# Editing a nanobody against a UPF0033 domain protein

An aspartate on a helix, with an arginine right beside it, stands out in this otherwise largely hydrophobic site. The target is a UPF0033 domain-containing protein from Pseudomonadota, possibly just one domain of it, and the binder is a nanobody. All structures and outcomes here are computed, with nothing measured.

Target: MSDNEQDISVIGSSCPVPLIKLSQAVAEMAQGETLTITGDDPIFEVGVRDFCEANGHEILDVKVHAGGRIEIHIKV

Starting nanobody: QVQLVESGGGLVQAGGSLRLSCAASGSTADIFPEGWYRQAPGKERELVAAIFIHRGSIYYADSVKGRFTISRDNAKNTVYLQMNSLKPEDTAVYYCAAFNLGILEEYWGQGTQVTVSS

Here is the predicted structure of the unmutated complex.
Amino acid sequence: MSDNEQDISVIGSSCPVPLIKLSQAVAEMAQGETLTITGDDPIFEVGVRDFCEANGHEILDVKVHAGGRIEIHIKV
Amino acid sequence: QVQLVESGGGLVQAGGSLRLSCAASGSTADIFPEGWYRQAPGKERELVAAIFIHRGSIYYADSVKGRFTISRDNAKNTVYLQMNSLKPEDTAVYYCAAFNLGILEEYWGQGTQVTVSS
Repeated sequence: MSDNEQDISVIGSSCPVPLIKLSQAVAEMAQGETLTITGDDPIFEVGVRDFCEANGHEILDVKVHAGGRIEIHIKV
Repeated sequence: QVQLVESGGGLVQAGGSLRLSCAASGSTADIFPEGWYRQAPGKERELVAAIFIHRGSIYYADSVKGRFTISRDNAKNTVYLQMNSLKPEDTAVYYCAAFNLGILEEYWGQGTQVTVSS
């Protein structure tokens, strides 16, 4: 039973909305905390990877699902 | 504040080429992906190509892969879209866009018309 870990869905949203929501979520997190964000924008994964490199966050896992949905697990 | 100025659009025969330019003025320190979008009459705006500043990753829509090339000249703060093997289906207004996540701002150019005749 999972709780307390942030799980954000930006399915149906396109750039820059997924990254805005990721940035807002990360701003409220302490270093070392984790979140999962899921999106289906064509540049979602590339954008999240670029954001994490710019801000020093670690990508722990990337899961590819049907319909272009990509789930990314991030350590802040 | 960032201002984006597009240029290079025009009328071209099918099979021809055009090079679009998007010059950015102002501070780009926090600018996120720069990209090209297009909107044909009666259709929704769609992403054509994007280039990401930190990793240098590049995206192309399937409809333009192998024909269009995005590149960036960092010294001139300019993004280019080289469009080769143009088709009538590429006819649209092309918009340059950039995003600043630090202040949650979107920047769009005024658009440049590309018309491909058969």

Numbering is sequential along each chain, with no antibody scheme applied. The target offers a helical stretch with P16, L19, I20 and S23, another running through V46, G47, R49, D50, F51, E53 and A54, and the loop residues C15, P42 and I43.

Each step edits the baseline, meaning the best design so far. Edited positions always belong to the nanobody, and the residues they contact belong to the target.

## Step 1: F32→L/F52→W/H54→K

Predicted binding is weaker. In the baseline, F32 in CDR1 rests on L19 and F51. In CDR2, F52 covers I43, V46, G47 and D50, while H54 hydrogen-bonds to D50. The variant has no reliable pose, so its contacts cannot tell us which edit hurts.

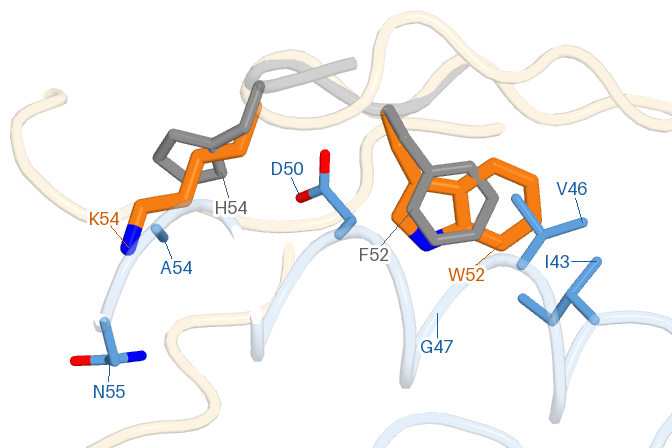
F52→W/H54→K laid onto the earlier pose near target I43, G47 and D50, with old side chains gray, new ones orange and target residues blue. The close-ups each come from a single predicted structure, whose polar contacts are dashed; some don't hold up in repeat predictions, and the text doesn't count them.

## Step 2: F52→S/S57→W/Y59→F/L101→N

This variant comes out behind in the prediction, also without a dependable pose. Serine removes the ring at 52, tryptophan adds bulk where S57 grazes V46, and Y59 loses its hydroxyl by P42 and I43. In CDR3, a polar amide replaces the leucine on L19. Lost hydrophobic contact is a plausible cause.

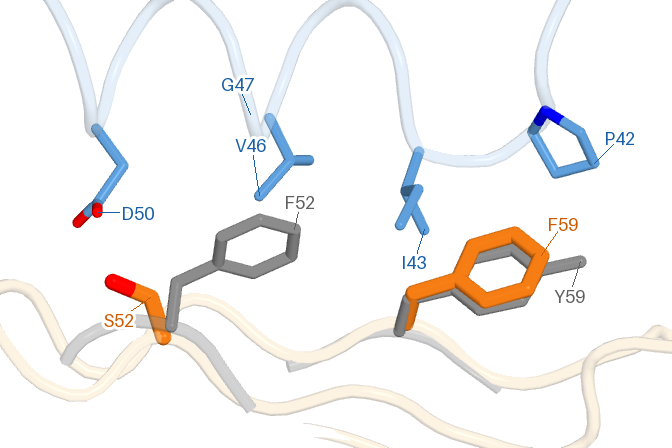
F52→S/Y59→F laid onto the earlier pose near target P42, I43, V46 and G47.

## Step 3: F52→L/E106→L

The modelled interface deteriorates, and the nanobody cannot be placed with confidence. Leucine keeps position 52 hydrophobic but lacks a flat face to lay over G47. The other edit removes a CDR3 charge next to P16, and either could be responsible.

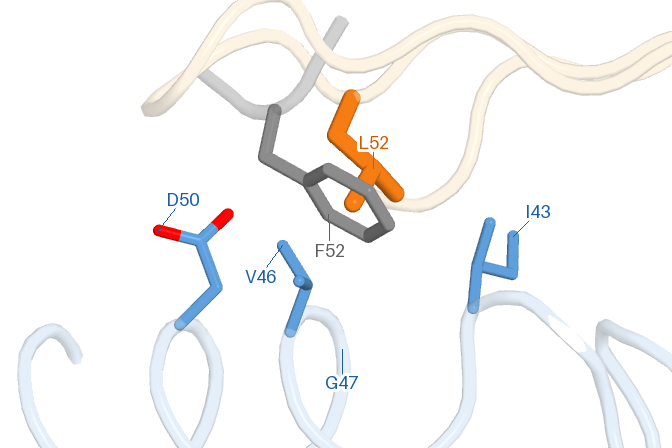
F52→L with target I43, V46, G47 and D50.

## Step 4: P33→Y/H54→V/L101→M

The modelled interaction gets much stronger, and this becomes the baseline. P33 in CDR1 reaches only C15, whereas tyrosine spans C15, P16, L19 and I43. V54 gives up the histidine's hydrogen bonds to D50 and sits against D50 and E53. M101 keeps L19 and adds F51, and the nanobody's R55 gains a salt bridge to D50.

A large ring filling space between hydrophobic residues is an attractive explanation, but the credit belongs to all three edits together.

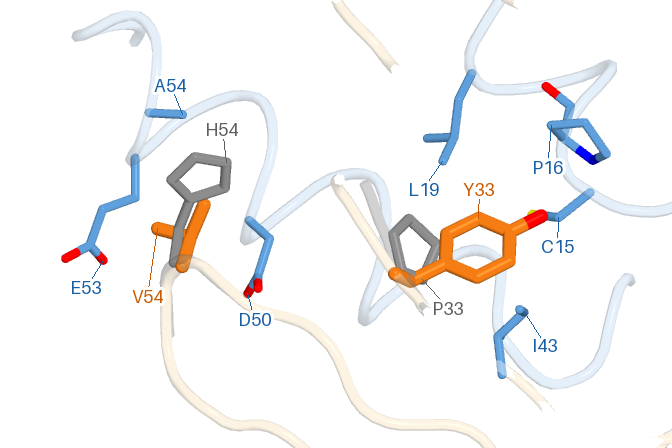
H54→V/P33→Y with target C15, P16, L19, I43, D50 and E53.

## Step 5: Y33→S/V54→H/M101→L/E106→Q

Here the predicted effect is negative. S33 makes no lasting contact, the restored H54 lies on E53 and A54, and L101 touches F51 without L19. Q106 stays on P16, while the nanobody's R55 switches its salt bridge from D50 to E53. The lost tyrosine packing fits the decline, though the reversions may contribute.

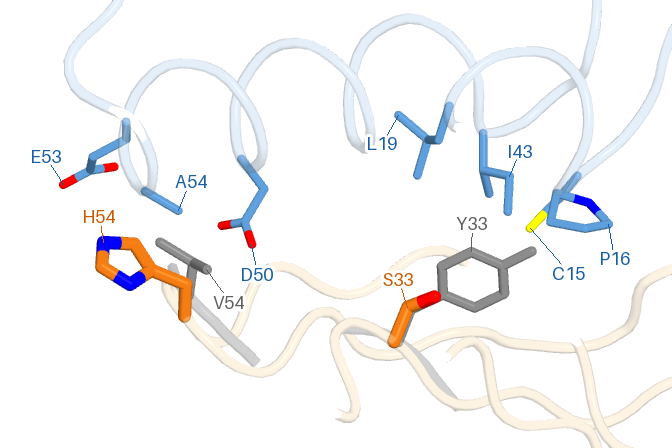
V54→H/Y33→S with target C15, L19, I43, D50, E53 and A54.

## Step 6: V54→L/Y59→K/F99→P/L104→I

Predicted binding is far weaker. The pose shifts, with L54 moving to A54 and K59 trading P42 for V46. In CDR3, F99 covers P16, L19 and I20, but proline retains only P16. I104 keeps I20 and loses S23. Thinner coverage of this helix probably matters, although the shift blurs individual effects.

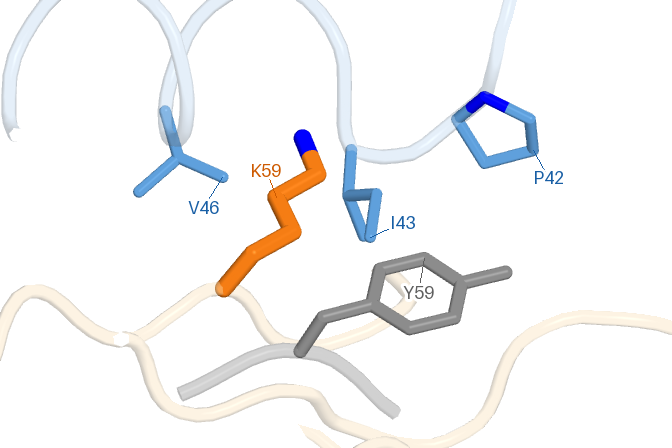
Y59→K with target P42, I43 and V46.

## Step 7: F32→L/I53→L

The modelled interface improves, so both edits carry forward. L32 keeps D50 and F51 but lets go of L19 and G47. In CDR2, L53 only brushes D50, as isoleucine does. The nanobody's V54 gains a backbone hydrogen bond to D50, M101 moves from F51 to A54, and R55 comes close to the like-charged target R49.

The edited side chains gain no contacts, so the benefit may come from letting neighboring residues settle better.

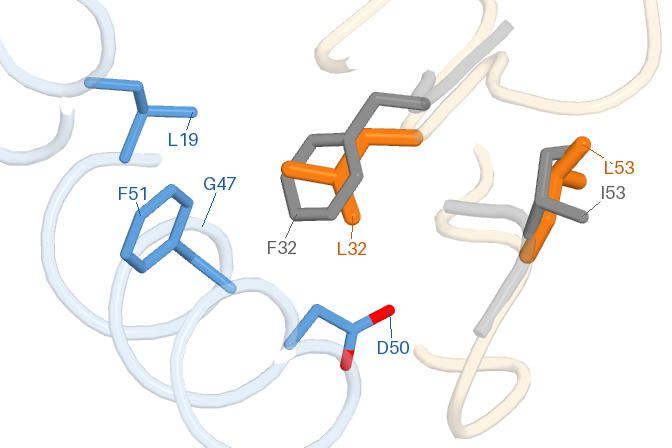
F32→L/I53→L with target L19, G47, D50 and F51.

## Step 8: L32→I/R55→S/Y59→N

This combination falls well behind in the prediction. I32 hardly reaches D50 and F51, and N59 holds I43 but loses P42. S55 still hydrogen-bonds to D50, but the arginine's salt bridge and its packing along R49, D50 and E53 are gone. Any relief of repulsion from R49 apparently fails to cover the combined losses.

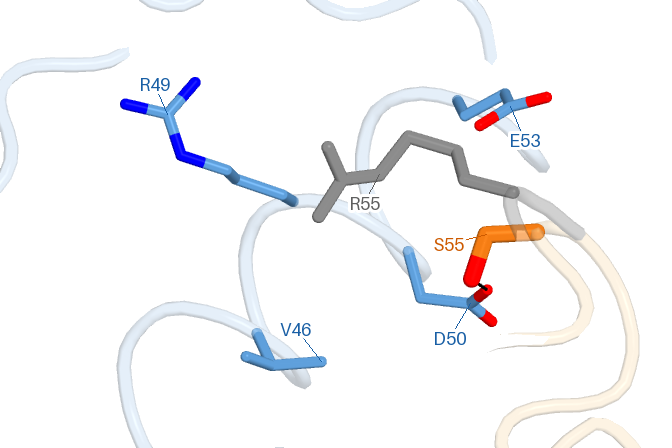
R55→S with target V46, R49, D50 and E53.

## Step 9: F52→L/L104→Y

The modelled interaction gets much weaker, with no trustworthy pose. Tyrosine puts a larger ring where L104 fits against I20 and S23, which could crowd that helix. Leucine at 52 has now lost with two different partner edits, which raises suspicion that the phenylalanine matters.

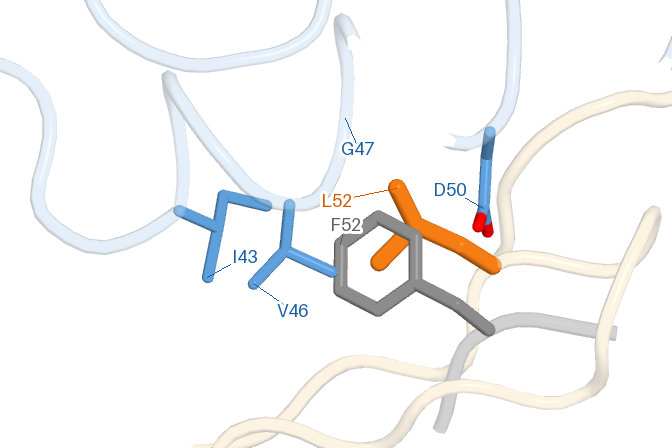
F52→L with target I43, V46, G47 and D50.

## Step 10: F52→S/V54→I

The predicted effect is strongly negative. S52 forms a hydrogen bond to D50 but abandons I43, V46 and G47. I54 still lies against D50 and E53, yet the backbone hydrogen bonds from positions 54 and 55 to D50 disappear. A small polar contact seems a poor exchange for a ring covering hydrophobic surface.

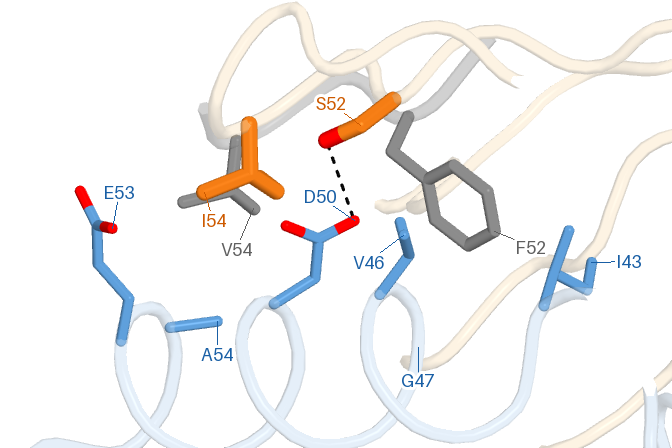
F52→S/V54→I with target I43, V46, G47, D50 and E53.

## Step 11: S57→F/F99→I

The modelled interface deteriorates sharply. F57 makes fuller contact with V46 than serine does, but I99 reaches only P16 and L19, leaving I20. The nanobody's Y33 also loses L19. As with proline in step 6, a smaller residue at 99 covers less of the helix, which may outweigh the gain at V46.

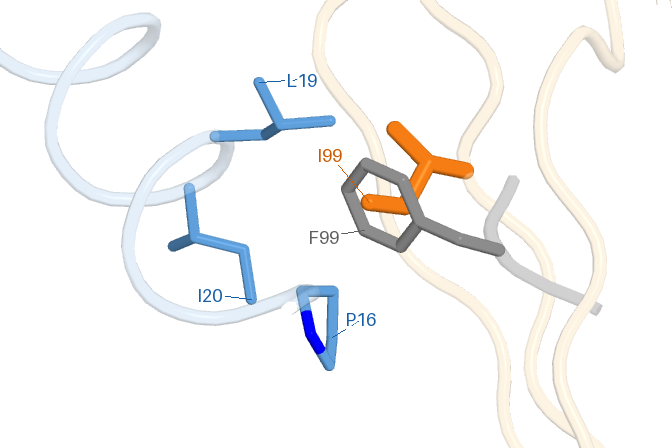
F99→I with target P16, L19 and I20.

## Step 12: S57→N/I58→T/G102→A/E106→Q

This set comes out ahead in the prediction and becomes the baseline. N57 settles against V46, and Q106 keeps the contact with P16 without the negative charge. T58 and A102, like their predecessors, have no persistent target contact, and the nanobody's F52 loses D50.

These small changes do not clearly explain the gain. Q106 also appears in the losing step 5, so it is no guarantee by itself.

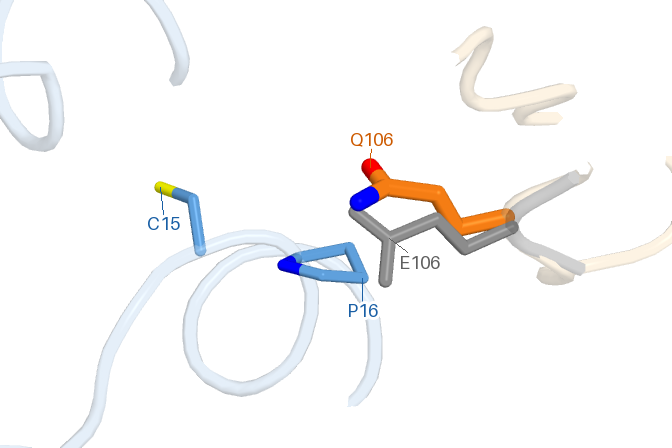
E106→Q with target C15 and P16.

## Step 13: V54→K/R55→H/Q106→W

Predicted binding is much weaker, and no convincing pose emerges. Lysine might seem suited to D50 and E53, but it sits near the target's R49 as well. Histidine is shorter than arginine and mostly neutral, so it is unlikely to keep the D50 salt bridge. Tryptophan adds considerable bulk by P16. These possibilities cannot be separated.

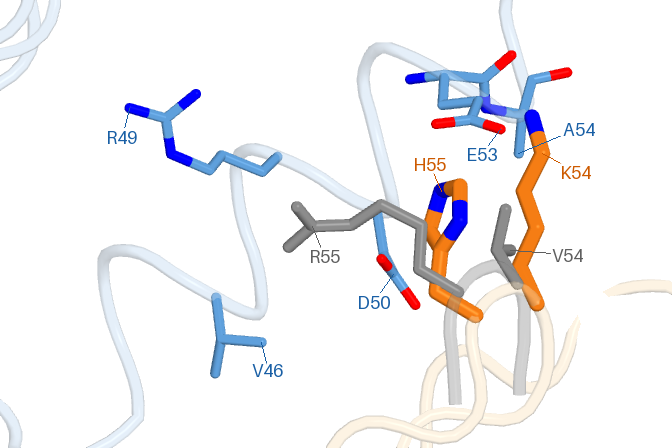
R55→H/V54→K laid onto the earlier pose near target R49, D50 and E53.

## Step 14: F52→W/V54→T

The prediction puts this pair far behind, with its placement uncertain. Threonine is close to valine in shape, though more polar beside D50 and E53. Tryptophan considerably enlarges the ring over I43, V46 and G47. Together with step 1, this suggests that aromatic character alone is not enough at 52.

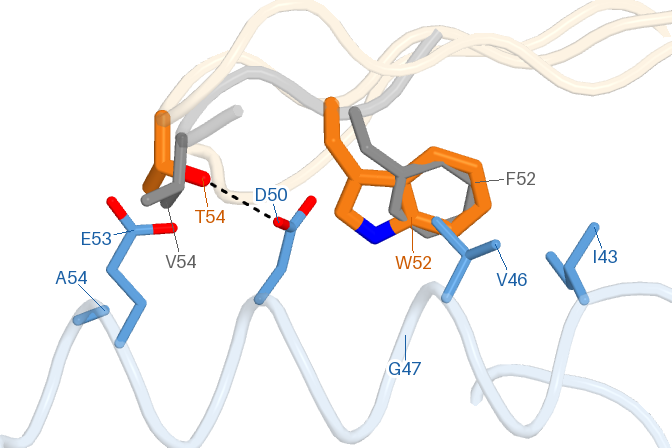
F52→W/V54→T with target I43, V46, G47, D50 and E53.

## Step 15: F52→Y/F99→P

The modelled interaction weakens greatly, again without a reliable pose. Tyrosine adds just a hydroxyl at 52, which could be awkward to bury. However, proline removes the ring covering P16, L19 and I20 and restricts the CDR3 backbone, so this says little about tyrosine alone.

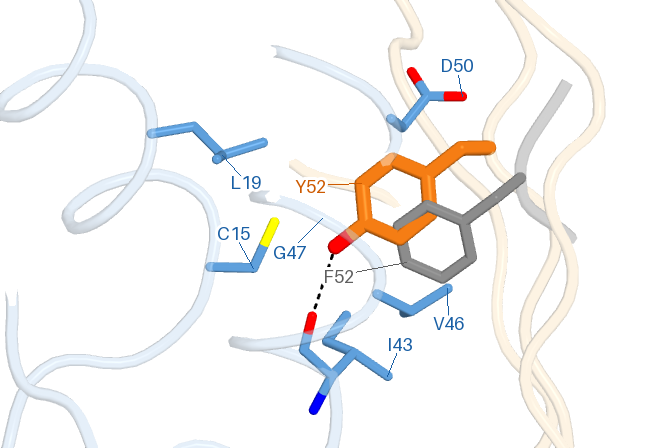
F52→Y with target L19, I43, V46 and G47.

## Step 16: L32→V/Y33→N/L53→V/N57→Y

The predicted effect is negative. Y57 gains packing along R49 and D50, keeps V46 and hydrogen-bonds to E53. But V32 only skims D50, N33 only skims C15 and L19, and V53 loses touch with the target. The nanobody's V54 also loses D50 and E53. The richer contacts at 57 seem unable to offset the rest.

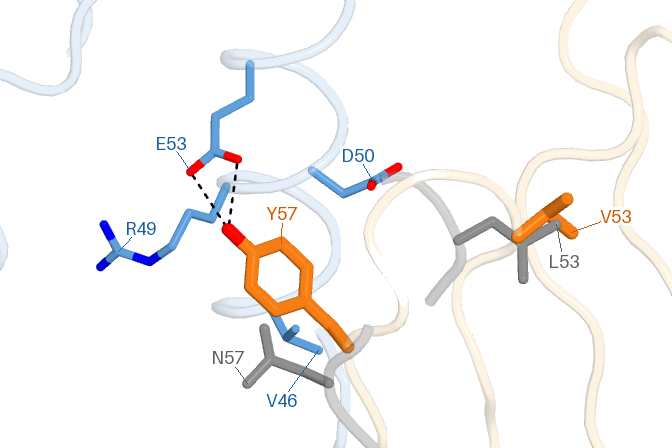
N57→Y/L53→V with target V46, R49, D50 and E53.

## What this target wants

The best design comes from step 12 and carries the edits of steps 4, 7 and 12. Its interface is confidently modelled, and its predicted binding is far stronger than the starting nanobody's.

Final nanobody: QVQLVESGGGLVQAGGSLRLSCAASGSTADILYEGWYRQAPGKERELVAAIFLVRGNTYYADSVKGRFTISRDNAKNTVYLQMNSLKPEDTAVYYCAAFNMAILEQYWGQGTQVTVSS

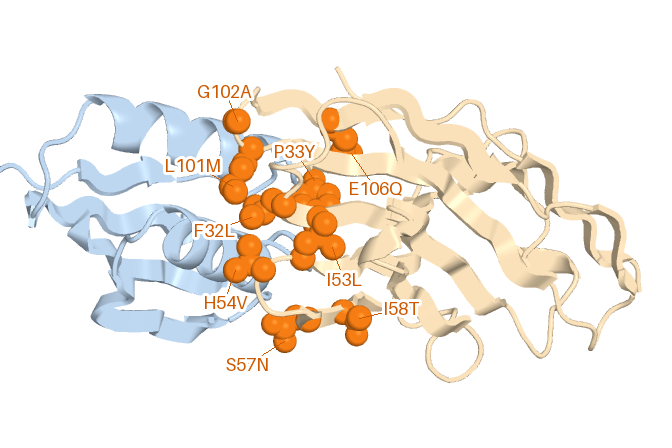
The final complex, with the target pale blue, the nanobody pale orange and side chains that differ from the start as orange spheres.

Every step combines edits, so preferences at single positions are inferences. The predictions most consistently favor phenylalanine at nanobody position 52, over target I43, V46 and G47, where the glycine presumably leaves room for a flat ring. Every variant with serine, leucine, tyrosine or tryptophan there falls behind.

They also favor rings on the neighboring hydrophobic surface: Y33 on L19 and I43, Y59 on P42 and I43, and F99 across P16, L19 and I20. Medium-sized hydrophobic side chains complete the cover, with L32 on F51, framework L47 on I43, M101 on A54 and L104 on I20 and S23.

At target D50, the favored arrangement is a compact V54 with a backbone hydrogen bond and a long, positive R55 forming a salt bridge, despite nearby R49. Neutral amides fit at the edges, with N57 on V46 and Q106 on P16.

The predictions argue against replacing F52, shrinking the side chains at 33 or 99, removing R55, or giving up central hydrophobic packing for an extra hydrogen bond.